The target is mouse FYVE, RhoGEF and PH domain-containing protein 5 (Fgd5).

Target sequence: RALVIAQELLSSEKAYVQMLQHLSLDFHGAVLRALENVEQEGREPLAQEELRQGLRELPAICDLHQGILESLEQRLGDCGEGQPQVADIFLAREQEFEHHAAHILQFDRYLGLLAESCLLSPRLATTVREFEQSSQGGGQSMKHRMLRVVQRLFQYQVLLTDYLNNLCPDSAEYDNTQSALTLISKVTDRANES

Starting nanobody, numbered sequentially along the chain: QLQLVETGGGLVKPGGSLRLSCVVSGFTFSRYWMAWVRQAPGKELEWVSSISYGGSYTYYEDSVKGRFTISTDNAKNTLYLQMSSLKPEDTAVYYCARESIYDRTLDEYFDHWGQGTQVTVSS

Predicted complex (target, then binder):
């Protein structure tokens, strides 16, 4: 049923936003502070501008998804047991999704730069290790956890496809959901291109 | 109904190569990320590599990067892990897994697992 799938979208978005907040506020802040401490100690600066720029995209991605979450909460809180209307939440954010596609393509590069910086800074290496050790569940590296940033766009494709299959084909929400899928597919196709 | 079946494990000498296969049934590879995860004796599970549908995005744990290659063949519904320059530290049971899309907790990243295949690297 469409409402059940829309509730799954909301629930998974809550979890995703919590993960992004952990990464963008806790990890990102800790890394920046470690980089400042190295500079204050007179060691060679580890502040590669490319790494700083890559890490700064996380707060913007977090803001995007916080907005999606808030809109989902409002729409599904107001909906009751009627047919949900959530597809336009994604349509309204096409430019934001397109804006972040290039960052998604470079995600492996940024993690590589972080790893190299850790070789040059024991404090940064300790910060990353401590953050990894705070993780829940065994076997999950920082790299795999940050990969979830990329995976969410693909998860939307699955969720919105399931949602579409449970809507009346004659409804406006059906048409809007088809448009949202086209938008997300366009973004992920651009991300797939080198 | 969904099944993941790994094959291709075995005993190999250090420096050797092995290719693991995971045949998937019960769904197509459409829009799902797939992964390899391993468990060395006495150790916790360790993520090894992930790949997007279509193969355009591949990610590796640092200790295997440059030595392992993840790939898919969508026509055969098969996930591969080509392993080269194998080290004794790579000895583990290797699982193929599907990345979750419905998890509501930060800890539940994989929703389906194969039974695993043993890889042993020793003289």
């Amino acid at each position: 049923r469409a409402l059940v799938i829309a509730q799954e979208l909301l629930s998974s978005e809550k979890a995703y936003v919590q993960m992004l907040q952990h990464l963008s506020l806790d990890f990102h802040g800790a890394v920046l502070r470690a980089l400042e401490n190295v500079e204050q100690e007179g060691r060679e600066p580890l502040a590669q501008e490319e790494l700083r720029q890559g890490l700064r995209e996380l707060p913007a991605i977090c803001d995007l998804h916080q907005g999606i979450l808030e809109s989902l909460e409002q729409r599904l809180g107001d909906c009751g047991e009627g047919q949900p209307q959530v597809a336009d939440i994604f349509l309204a954010r096409e430019q934001e999704f397109e804006h972040h596609a290039a960052h998604i393509l470079q995600f492996d590069r940024y993690l590589g730069l972080l790893a190299e910086s850790c070789l040059l800074s024991p404090r940064l290496a300790t910060t990353v290790r401590e953050f990894e050790q705070s993780s829940q569940g065994g076997g999950q590296s920082m790299k795999h956890r940050m990969l979830r940033v990329v995976q969410r766009l693909f998860q939307y494709q699955v969720l919105l496809t399931d949602y579409l299959n449970n809507l009346c084909p004659d409804s406006a929400e059906y048409d809007n959901t088809q448009s949202a899928l086209t938008l997300i597919s366009k973004v992920t196709d651009r991300a797939n291109e080198s | 109904q969904l099944q993941l079946v790994e094959t291709g494990g075995g005993l190999v000498k250090p420096g050797g190569s092995l290719r693991l296969s995971c045949v998937v049934s019960g769904f197509t590879f459409s829009r799902y990320w797939m992964a390899w995860v391993r468990q060395a004796p006495g150790k916790e599970l360790e993520w090894v590599s992930s790949i997007s549908y279509g193969g355009s995005y591949t990610y590796y744990e640092d200790s295997v990067k440059g030595r392992f290659t993840i790939s898919t063949d969508n026509a055969k519904n098969t996930l591969y892990l080509q392993m080269s320059s194998l080290k004794p530290e790579d000895t583990a049971v290797y699982y193929c897994a599907r990345e979750s899309i419905y998890d509501r907790t930060l800890d539940e990243y994989f929703d389906h697992w194969g039974q695993g295949t043993q890889v042993t690297v020793s003289s």

Every structure and binding outcome here comes from computation rather than experiment.

Should the binder mutations W33F/Y53S be avoided?

Result: Probably; predicted binding appears to drop, and the starting design remains the baseline. In CDR1, the smaller F33 keeps target Q151 and F154 but loses L147. In CDR2, S53 only grazes target F154, where Y53 has no steady partner.

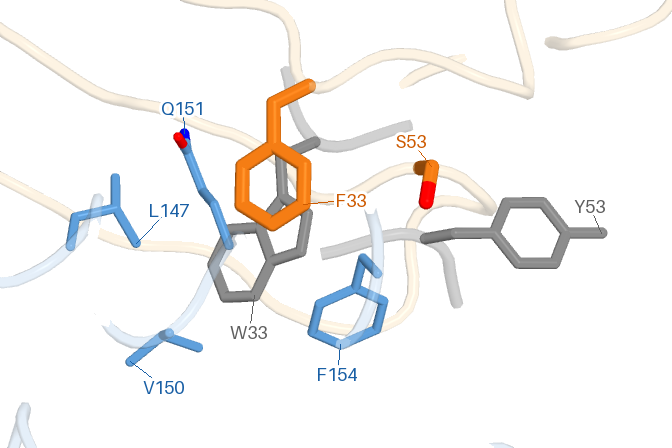
W33F/Y53S near target L147, Q151 and F154, with old side chains gray, new ones orange and target residues blue. These views use one predicted model apiece and draw its polar contacts as dashes; the text follows the consensus of the predictions, so the two can differ.

Is Y53S/G54S favourable or unfavourable for binding?

Result: Neither; it looks neutral in the model, and the baseline stays. Neither CDR2 position holds a steady target contact before or after, which may explain the tolerance.

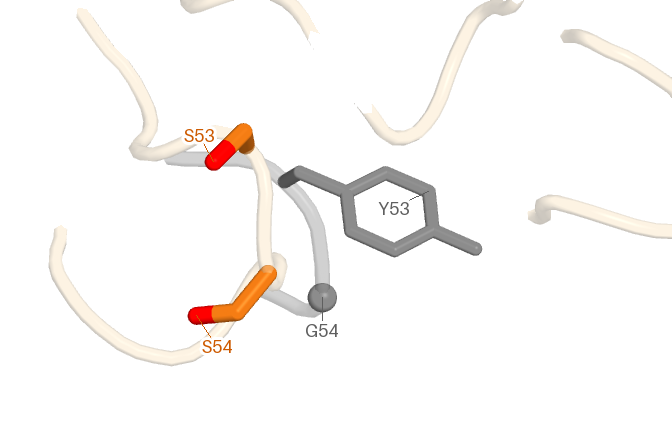
Y53S/G54S, with the old binder laid onto the new pose and no target residue close enough to draw.

True or false: the W33F/Y53S/L106F mutant binds less tightly than the baseline.

Result: True, as predicted binding falls. F33 again loses target L147, and S53 merely brushes F154. In CDR3, F106 keeps leucine's contact with target M19 and adds R148, but the combination is not kept.

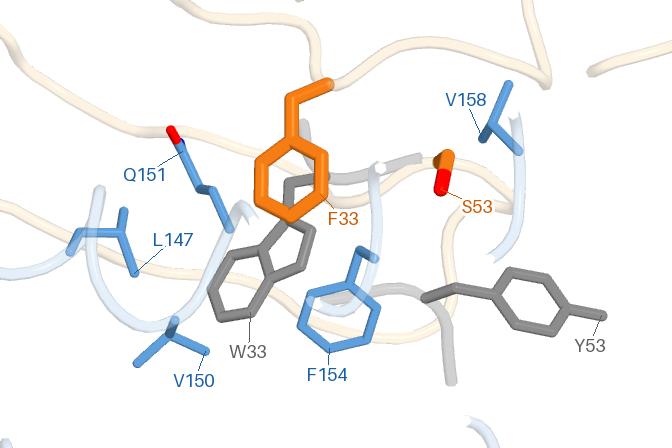
W33F/Y53S near target L147, Q151, F154 and V158.

If Y53S/D107P were the only difference from the baseline, would binding remain the same?

Result: No, it is predicted to decrease slightly, so the baseline holds. S53 skims target F154 and Q157, while P107 gives up aspartate's faint contacts with target Q136 and G137. Binder E99 and S100 lose their bonds to target R148, suggesting that proline here disturbs CDR3.

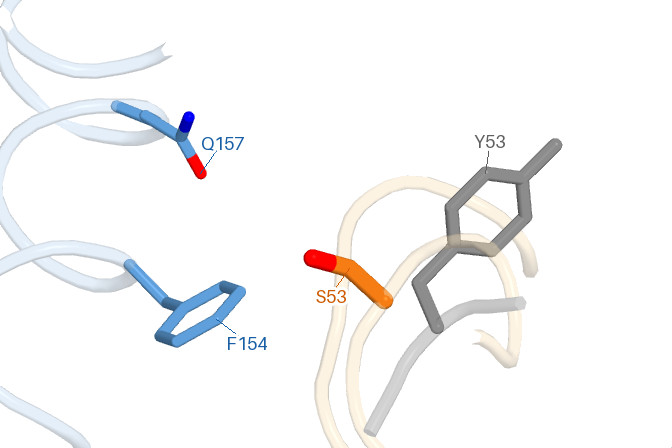
Y53S near target F154 and Q157.

Should Y53P be avoided?

Result: No, it boosts predicted binding and becomes the baseline. Unlike tyrosine, P53 rests against target F154, and neighbouring binder S52 joins it. Proline's compact nonpolar ring plausibly suits this aromatic surface and may also steady CDR2.

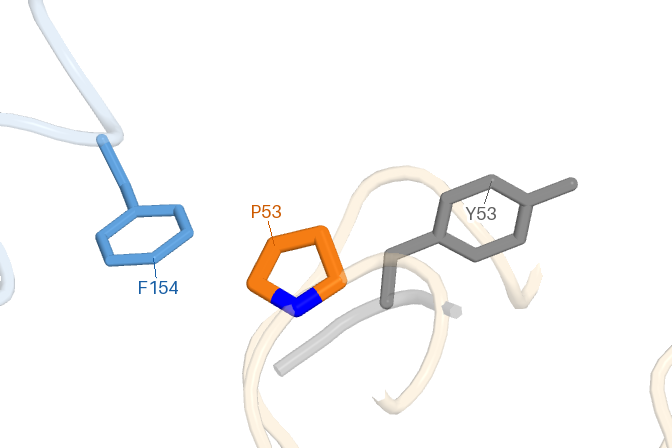
Y53P near target F154, with the old binder laid onto the new pose.

Is P53S/Y102F favourable or unfavourable?

Result: Neither; computed binding is about equal, so the baseline stands. S53 loosens the contact with target F154. In CDR3, F102 lacks tyrosine's hydroxyl and loses target E8 and S12, but keeps the nonpolar L159, which may be enough.

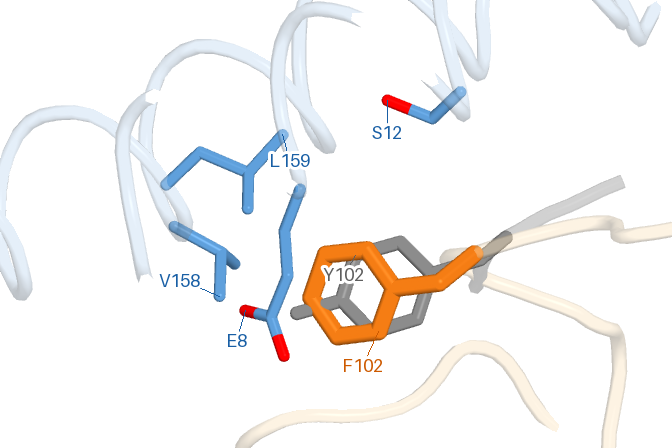
Y102F near target E8, S12, V158 and L159.

True or false: S50L/I101Q binds less tightly than the baseline.

Result: True; modelled binding weakens, and neither mutation is kept. L50 in CDR2 adds bulk yet only brushes target L147 and Q151. In CDR3, Q101 meets target V158 but loses isoleucine's packing and backbone hydrogen bond with Q155. The whole binder shifts, with W33 leaving target L147 and W47 leaving target K143. Either mutation could be responsible.

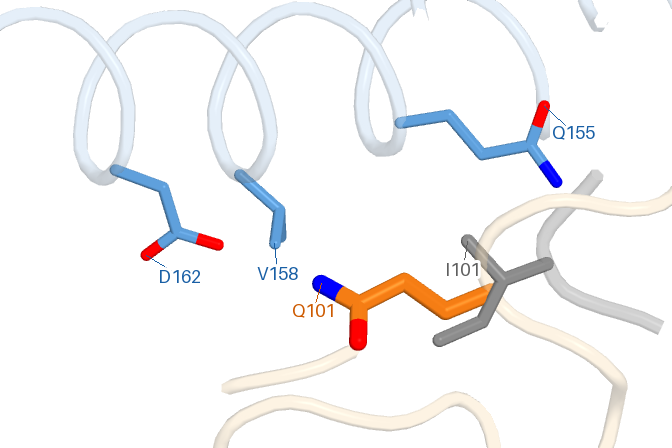
I101Q near target Q155, V158 and D162.

If R31K/P53S were the only difference from the baseline, would binding remain the same?

Result: Yes, predicted binding is roughly equal, and nothing carries forward. K31 in CDR1 preserves arginine's positive charge and salt bridge to target D162, and adds contact with V158. S53 again meets target F154 only lightly.

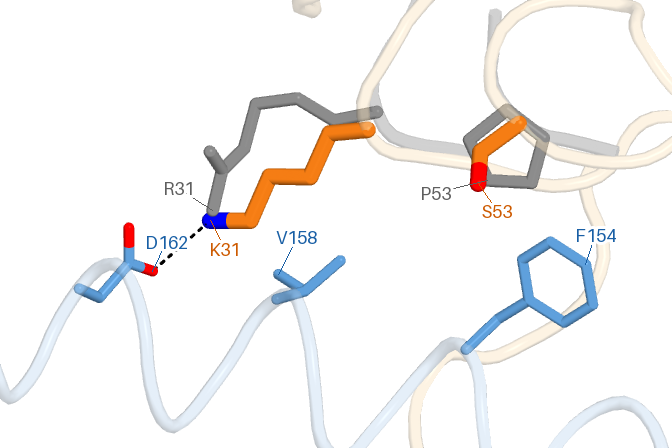
R31K/P53S near target F154, V158 and D162.

Should P53S/S100T be avoided?

Result: Not necessarily; it is predicted to be neutral, and the baseline is unchanged. S53 eases off target F154, and T100 in CDR3 trades a backbone hydrogen bond to target Q155 for a glancing contact. Other changes may cancel out: binder W33, for instance, leaves target L147 as binder W47 takes it up.

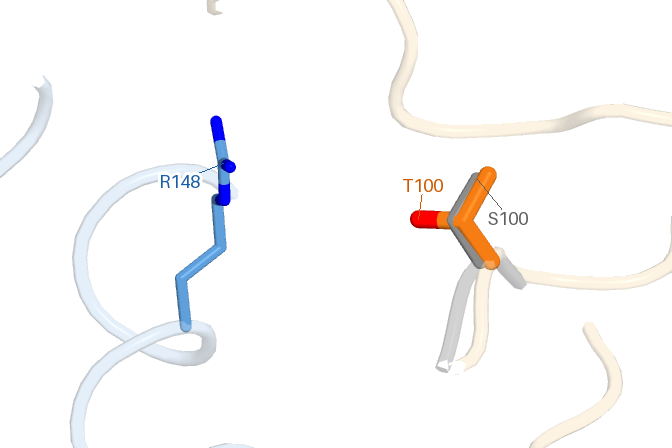
S100T near target R148.

Is P53S/S100P favourable or unfavourable for binding?

Result: Favourable in the model, and this mutant becomes the baseline. S53 only grazes target F154, and P100, which has no backbone NH, loses the hydrogen bond to target Q155. Elsewhere, binder W47 gains target L147 and binder I101 gains target V158. The previous mutant differs only in having threonine at 100, so the benefit seems to come from proline, perhaps by stiffening CDR3.

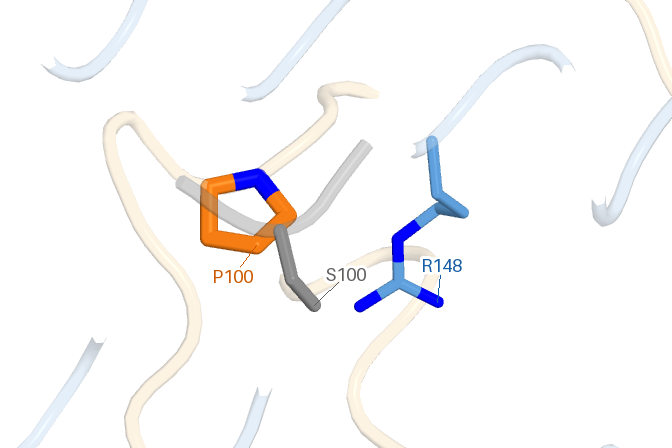
S100P near target R148.

True or false: S50T/P100S binds less tightly than the baseline.

Result: True; computed binding declines, and the baseline stays. T50 settles against target L147, and S100 makes backbone hydrogen bonds to target R148 and Q155. However, binder W47 loses target L147, and binder Y57 loses target F154 and N192. The new bonds may not repay the lost aromatic packing.

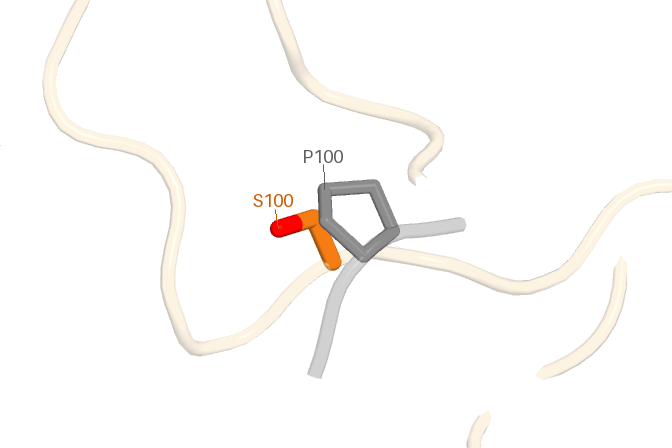
P100S, with no target residue close enough to draw.

If I101V/D103M were the only difference from the baseline, would binding remain the same?

Result: No, it is expected to decrease, and the mutant is set aside. V101 keeps target V158 but loses the backbone hydrogen bond to Q155. Also in CDR3, M103 exchanges aspartate's salt bridge with target R148 for nonpolar contacts with A15 and M19. Removing a partner of that arginine without replacing it may be costly.

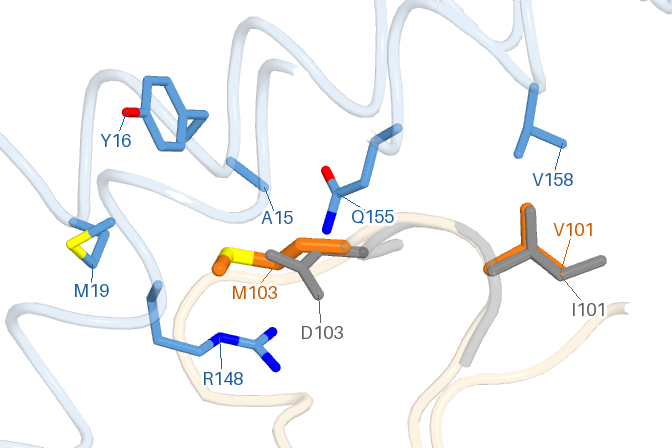
I101V/D103M near target A15, M19, R148, Q155 and V158.

Should S52N/P100S be avoided?

Result: Yes, predicted binding drops, so the baseline stands. N52 in CDR2 lies against target F154 as serine does, and the S100 backbone bonds to target R148 and Q155. Binder W33 and W47 both lose target L147, and binder Y59 loses its hydrogen bond to target N192, which may account for the decline.

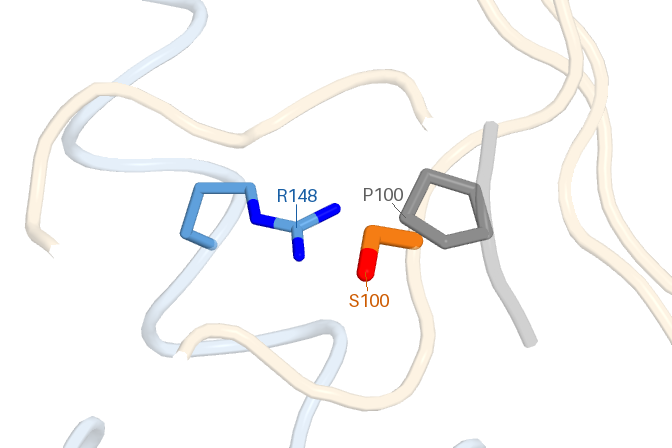
P100S near target R148.

Is S56K/P100S favourable or unfavourable?

Result: Neither; modelled binding is much the same, and the mutant is not adopted. K56 in CDR2 forms a salt bridge with target D189 where serine has no steady partner, and the S100 backbone bonds to target R148 and Q151. Losses may offset these gains, as binder W33 leaves target L147 and binder I101 leaves target V158.

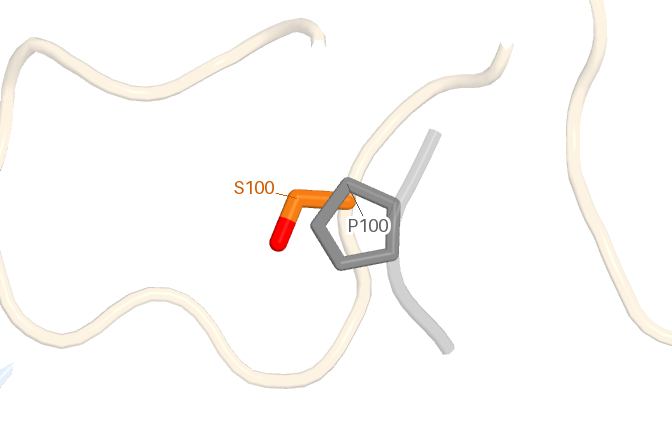
P100S, with no target residue near enough to show.

True or false: I101V/D103M/T105S/L106E binds less tightly than the baseline.

Result: False; it is predicted to bind more tightly, and all four CDR3 mutations enter the baseline. V101 keeps target V158, while M103 gives up the salt bridge but nestles among target A15, Y16, M19 and R148. S105, like threonine, makes only light contact. E106 loses leucine's contact with target Q18, keeps M19 and H22, and adds hydrogen bonds to H22 and, through its backbone, R148.

Because I101V/D103M alone lowers predicted binding, T105S/L106E makes the difference in this setting, possibly by restoring a polar partner for target R148 and helping the methionine seat more fully.

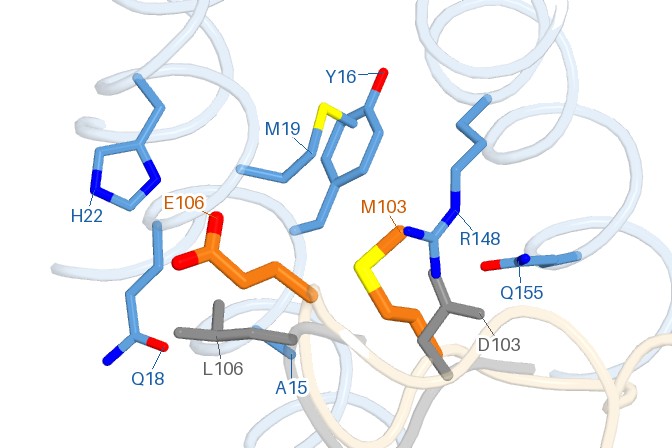
D103M/L106E near target A15, Y16, M19, H22 and R148.

If W33M/Y57W/V101G were the only difference from the baseline, would binding remain the same?

Result: No, computed binding falls steeply, and the baseline holds. M33 keeps target L147 and Q151 but loses F154. The larger W57 in CDR2 keeps target F154 and swaps N192 for L147, V150 and A191. G101 gains a backbone hydrogen bond to target Q155 but has no side chain to cover V158. The binder repositions, and its Y102 loses target E8 and L159. Lost nonpolar packing is a plausible cause, though no single mutation can be blamed.

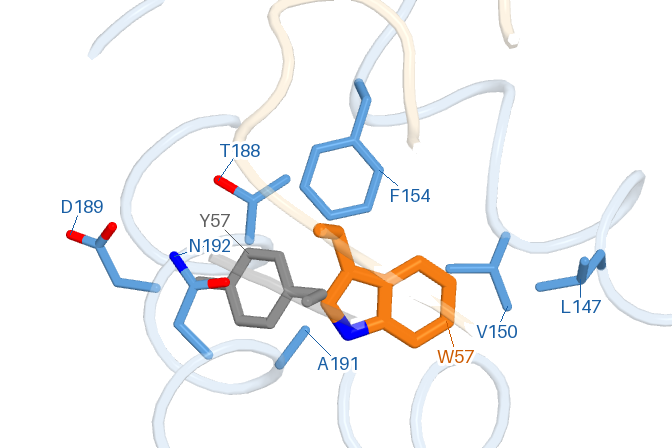
Y57W near target L147, V150, F154, A191 and N192.

Should S53P/Y57H/P100S/D107Y be avoided?

Result: No, it raises predicted binding slightly and becomes the baseline. P53 returns to target F154, while H57 leaves that residue, keeps target N192 and bonds to the backbone of A191. S100 forms hydrogen bonds with target R148 and Q155, where proline has no steady contact. Y107 only skims target H22, S135 and R145. Binder M103 and E106 lose their contacts with target R148, which may limit the gain, and the four contributions cannot be separated.

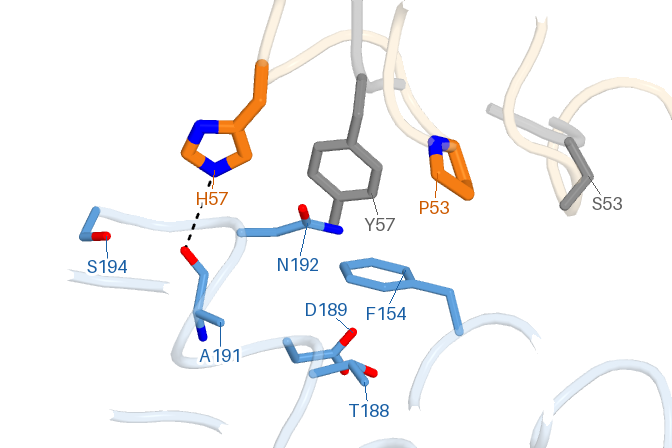
S53P/Y57H near target F154, A191 and N192.

Is H57Y/K65Y/Y107D favourable or unfavourable for binding?

Result: Neither; it is predicted to be neutral, and the baseline stays. Y57 retains target A191 and N192 and adds I104 and F154, but binder S56 loses its bond to the backbone of target N192. In the framework, Y65 removes a positive charge near target K143 without finding a partner. D107, like tyrosine, makes only faint contact. The apparent gains do not add up to tighter modelled binding.

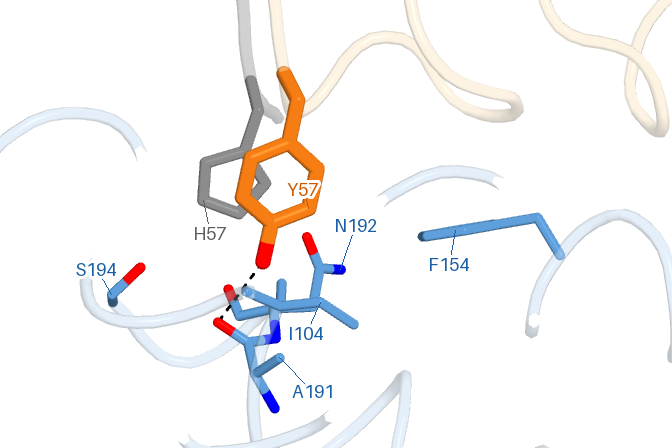
H57Y near target I104, F154, A191 and N192.

The best design overall carries Y53P/Y57H/I101V/D103M/T105S/L106E/D107Y. It is predicted to bind far better than the starting nanobody, with a confidently modelled interface.

Final sequence: QLQLVETGGGLVKPGGSLRLSCVVSGFTFSRYWMAWVRQAPGKELEWVSSISPGGSHTYYEDSVKGRFTISTDNAKNTLYLQMSSLKPEDTAVYYCARESVYMRSEYEYFDHWGQGTQVTVSS

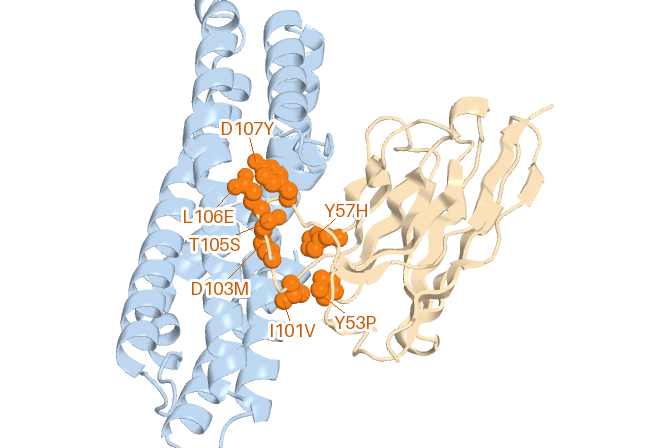
The whole final complex, with the target pale blue, the binder pale orange and side chains that differ from the start as orange spheres.

The predictions favour a binder that covers the helical target surface from K143 to L159. Binder W33 spans target L147, Q151 and F154, while framework W47 and CDR3 Y109 and F110 gather around target H144. A compact proline at binder position 53 suits target F154, although serine is often tolerated. Binder position 101 does well with isoleucine or valine near target V158, and 102 with an aromatic ring on target L159. Histidine or tyrosine at 57 serves target N192.

The target's basic residues appear to want polar partners: binder D62 pairs with target K143, and binder E99 with target R148. Binder position 100 can take a rigid proline or a hydrogen-bonding serine, depending on the other mutations present. Methionine at 103 suits target A15 and Y16 when accompanied by T105S/L106E, whose glutamate bonds to target H22.

The predictions argue against combinations that shrink binder W33, enlarge S50 or S52, put glutamine or glycine at 101, or place proline at 107, although none of these is tested alone. They also disfavour I101V/D103M without the supporting mutations at 105 and 106.